A tryptophan, the only one in this bacterial toxin, sits among leucines and aspartates on a largely helical surface. That surface is the site for a nanobody binder.

Target sequence: MKTVLFAPEALNDLDDIWLHIAQDSLFRTDRFIDELRGLCEEKLVLFPKMGGARGYLAEGVLAFPHGSYLIYYRVRQAAVEIIRVMHGSVDVENALP

Starting nanobody: QVQLVESGGGLVQAGGSLRLSCTASGRISSIRKIAWFRQAPGKEREFLATVQWDDGSTYYMDSVKGRFTISRDKGKNTVYLQMDSLKPEDTAVYYCTALLGLFRSLVYWGQGTQVTVSS

Predicted structure:
Amino acid sequence: MKTVLFAPEALNDLDDIWLHIAQDSLFRTDRFIDELRGLCEEKLVLFPKMGGARGYLAEGVLAFPHGSYLIYYRVRQAAVEIIRVMHGSVDVENALP
Amino acid sequence: QVQLVESGGGLVQAGGSLRLSCTASGRISSIRKIAWFRQAPGKEREFLATVQWDDGSTYYMDSVKGRFTISRDKGKNTVYLQMDSLKPEDTAVYYCTALLGLFRSLVYWGQGTQVTVSS
Repeated sequence: MKTVLFAPEALNDLDDIWLHIAQDSLFRTDRFIDELRGLCEEKLVLFPKMGGARGYLAEGVLAFPHGSYLIYYRVRQAAVEIIRVMHGSVDVENALP
Repeated sequence: QVQLVESGGGLVQAGGSLRLSCTASGRISSIRKIAWFRQAPGKEREFLATVQWDDGSTYYMDSVKGRFTISRDKGKNTVYLQMDSLKPEDTAVYYCTALLGLFRSLVYWGQGTQVTVSS
């Protein structure tokens, strides 16, 4: 089975998301982050190619939705690498050099 | 693990000032942000302010902007909340939290420090 690895940028994205949702509710922000973890560790590990191809951003990049956010990831030999987690309204081309 | 200890709470009259401290220990090299929350009796915890650990950039909720100042001292592994022009509605238990960008360990909470503002 593959493991899940989070890039440093994705970890910072998760912090920002937690704080953003926490402005309204600590319960909802904890739940949202837990659900996102489950998605990454269960679905993306089991079905790594289920995301939509985003090759125009970088070689091998896929995206999968969770709520209003997109999980950008790449499938490696031993891991699913989470690159970024960004709101669907964000211009990701400027955020992924 | 990260341990957080808040201090500096107490009783103060309206219009007064207090400075809260949040000192981190343990696996602190992974901390990305420190945030302050508060919880008044019968209410949910309310986000107040955050500081980015690396560059010191800050963000404030409108309810405290201009009155509260968050800062950090990396050498002491401490974040401060300077609270000026205190009002009775600022009465609450104040908590700091550390964000490390890990899932369930994203958020570590201190025990809280009581601030009571008398009219």

Every structure here is a model, and every verdict on binding is computed from it rather than measured. Residues are numbered sequentially along each chain, not by an antibody scheme. Each variant is compared with the parent sequence, meaning the best design so far.

What is the call on K33Y in CDR1: keep, cut, or indifferent?

Keep; predicted binding improves, and this variant becomes the parent sequence. The starting nanobody has no reliable placement on the target, whereas now Y33 hydrogen-bonds to target D16 and rests against L19. Tyrosine plausibly suits this spot because it offers both a hydroxyl for the acid and a ring for the leucine.

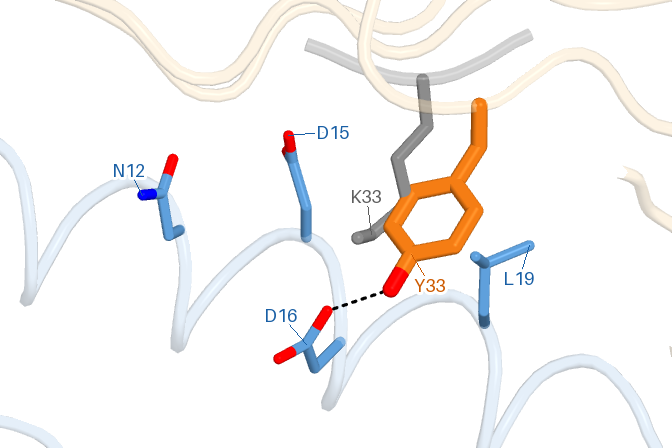
K33Y is shown with the old side chain in gray, the new one in orange, and target N12, D15, D16 and L19 in blue. Dashes in these pictures mark polar contacts in a single prediction; some don't hold up in repeat predictions, and the text doesn't count them.

Can I order L102A/F103Y in CDR3 without worrying about losing binding?

Yes, binding is predicted to improve greatly, and both swaps carry forward. Both old residues only graze target L11, as does the new A102. Y103, however, lies against target F6, L11, R37 and E41, with a hydrogen bond to E41 and another from its backbone to R37. Binder L106 also gains contact with target L14, D15 and I33. The tyrosine may anchor the loop while the alanine makes room, but their contributions cannot be separated here.

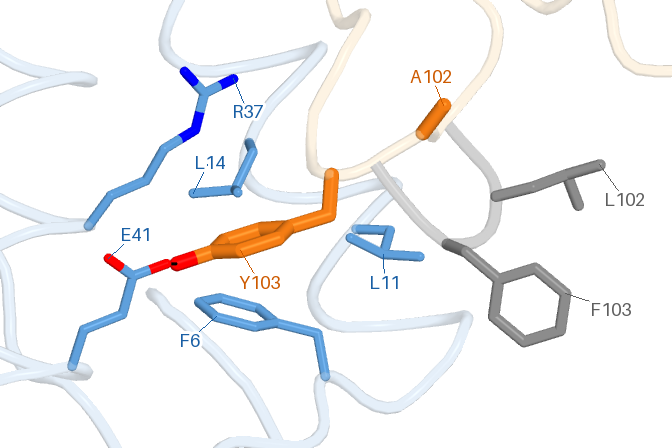
L102A/F103Y appears with target F6, L11, L14, R37 and E41, the old binder overlaid on the new pose.

Is R32E/Y103H, spanning CDR1 and CDR3, an upgrade over the parent sequence?

No, it is a large predicted downgrade and is dropped. In the parent, R32 hydrogen-bonds to target N12 and forms salt bridges with D15 and D16, while Y103 sits among target F6, L11, R37 and E41. The variant has no dependable binding pose at all. Glutamate may be repelled by the aspartates, and histidine may fill the tyrosine's space poorly. Either or both could be responsible.

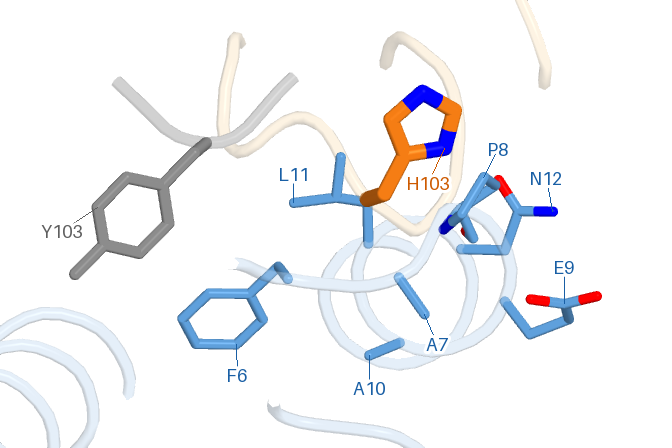
Y103H is laid onto the earlier design's pose, beside target F6 through N12.

Does the G101S variant still hold onto the target as well as before?

Yes, and even better in the model, so it becomes the parent sequence. This CDR3 glycine has a backbone hydrogen bond to target D15, which the serine only brushes. The backbone of neighboring A102 takes over that bond, and A102 also meets target W18. Binder F37 shifts from target W18 and A22 to L26, and Y103 loses its packing against target E41. Serine probably helps by reshaping the loop, since it contributes little contact itself.

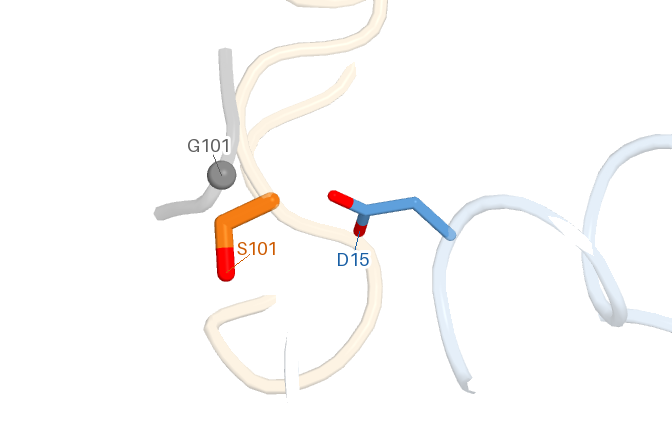
G101S appears near target D15, with the old binder overlaid on the new pose.

Would you expect A102L/S105A in CDR3 to loosen this binder's hold?

Yes, the predicted hold loosens sharply, and the parent stays. L102 keeps the alanine's backbone bond to target D15 and its contacts with W18 and I33, even adding a backbone bond to R37. A105, lacking a hydroxyl, loses the serine's hydrogen bond to target R37 and finds no lasting partner. That loss is a plausible cause, though the bulkier leucine may share the blame.

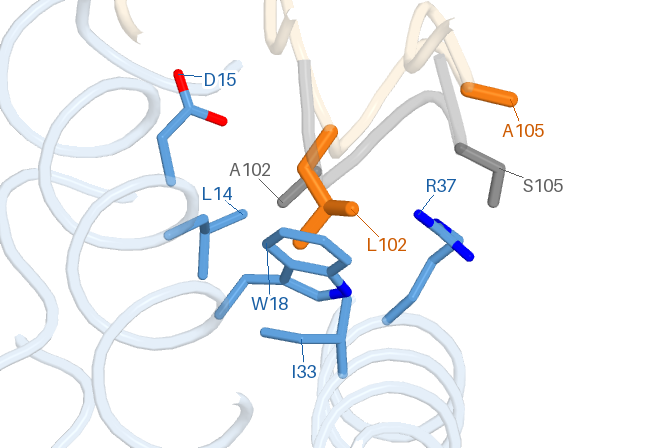
A102L/S105A is shown with target L14, D15, W18, I33 and R37.

Does the V107L variant gain or lose affinity compared with the parent sequence?

Neither; computed affinity is about the same, and valine stays. Both side chains at this CDR3 position lean on target W18, and the variant adds a contact between binder A102 and target L14. The broad tryptophan ring seems to accept either aliphatic partner.

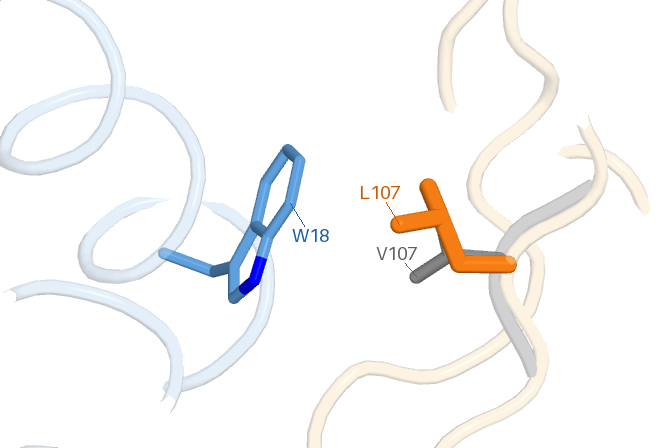
V107L is shown beside target W18.

Keep, cut, or indifferent: where does L100Q fall?

Indifferent; predicted binding is flat, and the parent is unchanged. Leucine and glutamine alike make only glancing contact with target D15. This CDR3 side chain seems too peripheral for a change in polarity to matter.

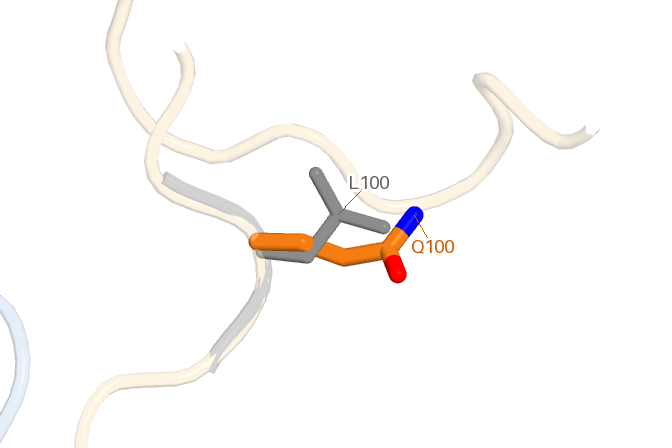
L100Q is shown with no target residue close enough to draw.

Can I make the CDR1 swap R32H without giving up binding?

Yes, binding is expected to hold steady, though the swap is not adopted. Arginine's salt bridges to target D15 and D16 disappear, along with its hydrogen bond to N12. Histidine still lies against N12 and D15 and hydrogen-bonds to D15, which suggests that a full positive charge is optional here.

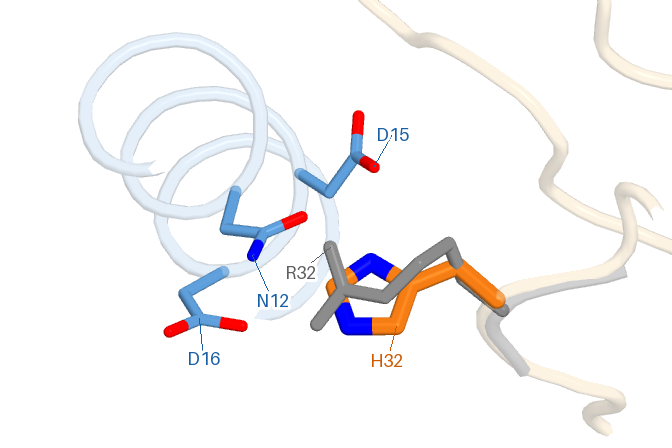
R32H is shown with target N12, D15 and D16.

Is S105T in CDR3 a step up for binding?

No, the model makes it a steep step down, so serine stays. Threonine has a hydroxyl too, yet it loses the hydrogen bond to target R37 and makes no consistent target contact. Binder A102 also lets go of target D15 and W18, while binder F37 picks up W18 and A22. The extra methyl group may disturb the loop around a position that needs a compact hydrogen-bonding residue.

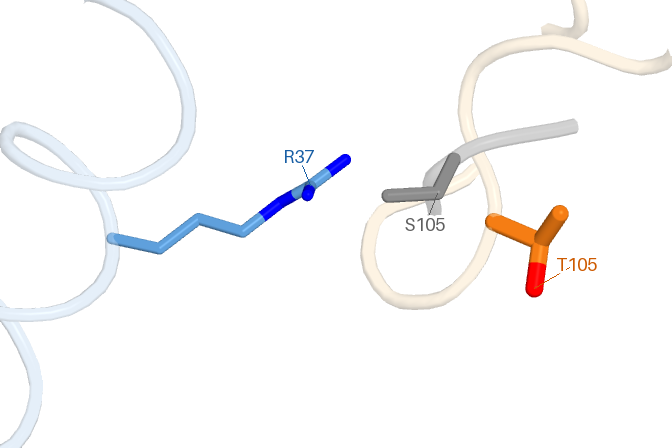
S105T is shown beside target R37.

With L100V, does the nanobody hold the target as well as before?

Yes, about as well by prediction, and the parent keeps its leucine. Valine skims target D15 just as leucine does. Shortening this CDR3 side chain apparently removes nothing the interface relies on.

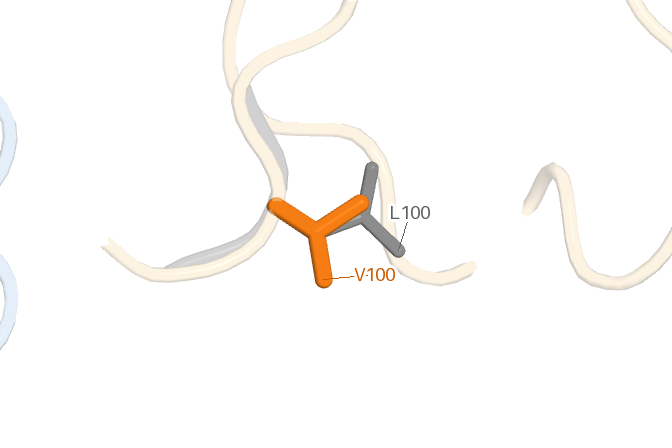
L100V appears without target residues, as none is within drawing range.

Would you expect A102P in CDR3 to weaken the grip?

Yes, the modeled grip weakens greatly, and the variant is discarded. Alanine bonds to target D15 through its backbone and nestles against W18 and I33, whereas proline merely brushes L11 and D15. Proline has no backbone NH to donate and restricts the loop's shape, either of which could explain the lost contacts.

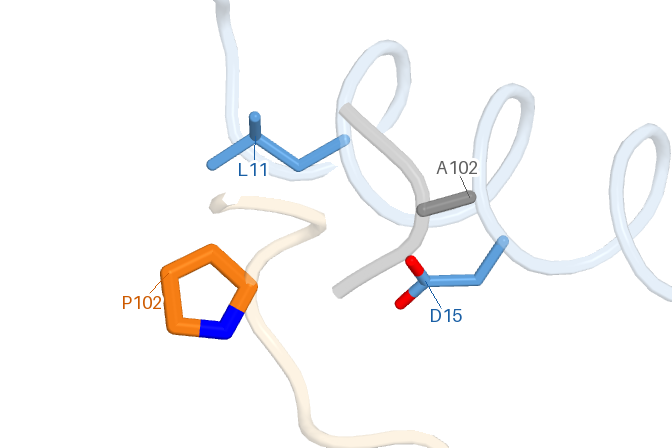
A102P appears with target L11 and D15, the old binder overlaid on the new pose.

Does L100F gain or lose affinity relative to the parent sequence?

It loses predicted affinity and is not kept. Phenylalanine, like leucine, scarcely reaches target D15, so the contacts do not explain the drop. With glutamine and valine both tolerated, the bulk of the ring is one possible cause.

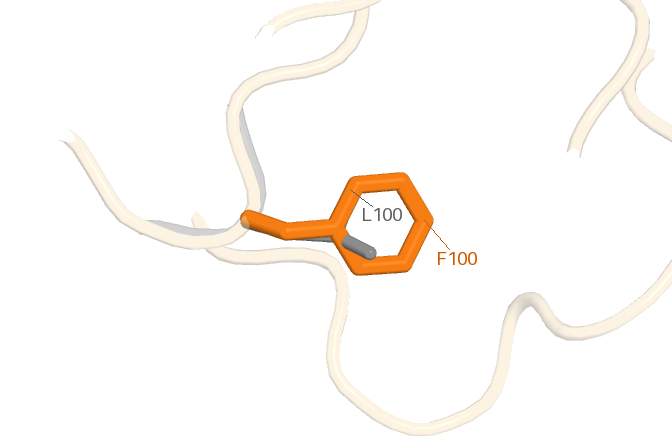
L100F is shown with no target residue near enough to include.

What is the call on Y59Q in CDR2: keep, cut, or indifferent?

Indifferent; computed binding hardly moves, and tyrosine remains. Glutamine preserves the hydrogen bond to target Q23, although both this position and binder M61 stop packing against that residue. A polar contact may be all this part of the interface needs.

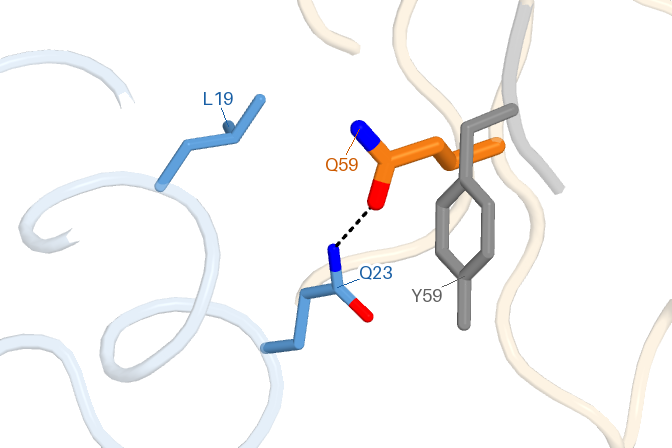
Y59Q is shown with target L19 and Q23.

Can I order R32S and expect binding to survive?

Yes, predicted binding holds level, and the parent stands. Serine replaces arginine's contacts with target N12, D15 and D16 with a hydrogen bond to D15, while binder A102 gains contact with target L14. As with histidine, a neutral polar side chain seems sufficient at this CDR1 position.

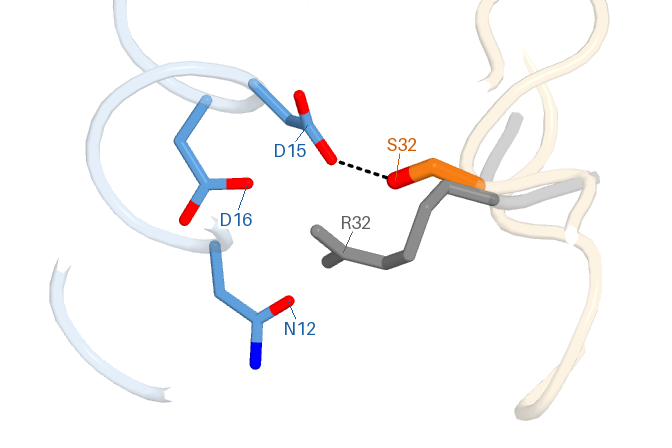
R32S appears beside target N12, D15 and D16.

Is Y33K/S101A, in CDR1 and CDR3, an upgrade over the parent sequence?

No, it is a major downgrade in predicted binding, and neither swap is kept. Lysine forms a salt bridge with target D16 in place of tyrosine's hydrogen bond, but loses the contact with L19. Alanine, like serine, only grazes target D15, and binder R32 loses its hold on target N12. The result fits the earlier advantage of tyrosine over lysine, though S101A may contribute too.

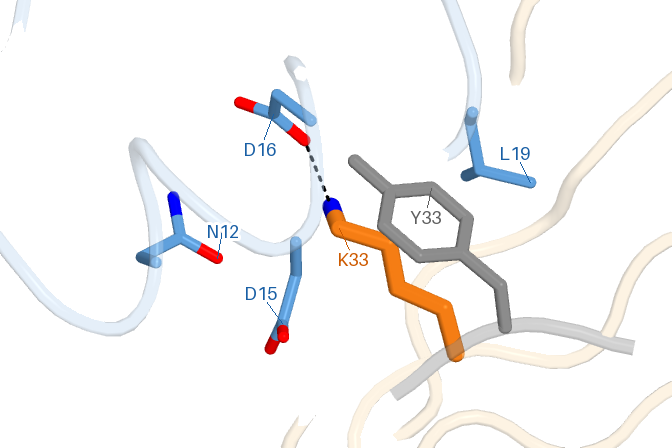
Y33K is shown with target N12, D15, D16 and L19.

Does the R32K variant still hold on as well as the parent?

Yes, just about as well in the model, so arginine stays. Lysine retains the hydrogen bond to target N12, the packing against D15 and the salt bridge with D16, but not the bridge to D15. This CDR1 position again appears to accept varied hydrogen-bond donors.

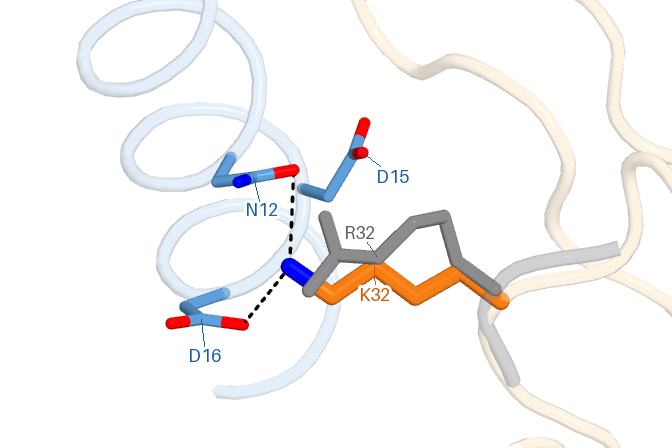
R32K is drawn with target N12, D15 and D16.

Would you expect Y103Q in CDR3 to loosen the hold on the target?

Yes, the predicted hold is far looser, and tyrosine stays. In the parent, Y103 lies against target F6, L11, L14 and R37 and hydrogen-bonds to E41. Glutamine keeps the F6 contact and the backbone bond to R37, and adds a bond to the F6 backbone, but loses the rest. Binder A102 also parts from target D15 and W18. The aromatic ring likely fills a hydrophobic patch and steadies the loop in a way glutamine cannot.

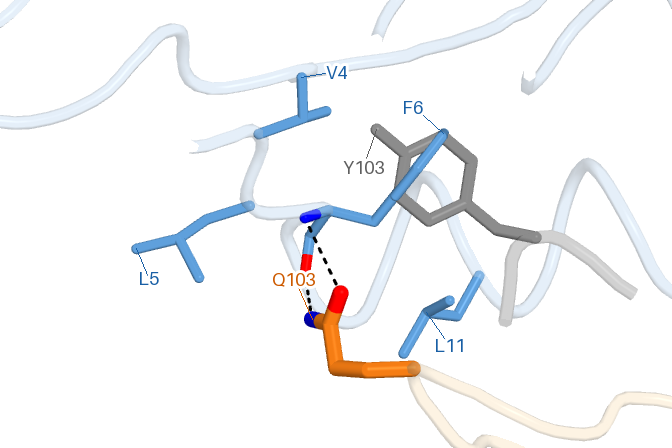
Y103Q appears with target V4, L5, F6 and L11, the old binder overlaid on the new pose.

The best design overall is K33Y/G101S/L102A/F103Y, which has a confidently modeled interface and far better predicted binding than the starting nanobody.

Final sequence: QVQLVESGGGLVQAGGSLRLSCTASGRISSIRYIAWFRQAPGKEREFLATVQWDDGSTYYMDSVKGRFTISRDKGKNTVYLQMDSLKPEDTAVYYCTALLSAYRSLVYWGQGTQVTVSS

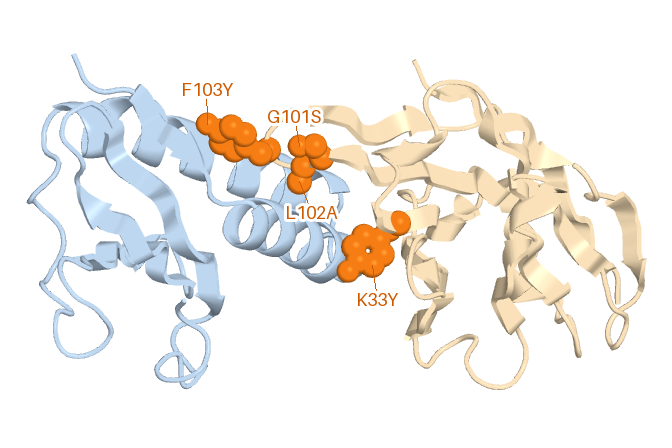
The whole final complex shows the target in pale blue, the binder in pale orange, and the side chains that differ from the start as orange spheres.

What does this target want from a binder?

The predictions favor tyrosine where a hydrophobic patch adjoins an acid: binder Y33 at target L19 and D16, and binder Y103 at target F6, L11, L14 and E41. They also favor a CDR3 with serine at 101, alanine at 102 contacting target D15, W18 and I33, and serine at 105 bonding to target R37. Around this core, binder L99 and V107 cover target W18. Framework F37, R45 and W109 meet target L26, and framework F47 meets target L19 and Q23, though no swap tests those framework positions.

The models leave room for histidine, serine or lysine at binder position 32, glutamine at 59, glutamine or valine at 100, and leucine at 107. They disfavor lysine at 33, phenylalanine at 100, proline at 102, glutamine at 103 and threonine at 105. R32E/Y103H, A102L/S105A and Y33K/S101A also fare badly in prediction, but only as pairs have they been judged.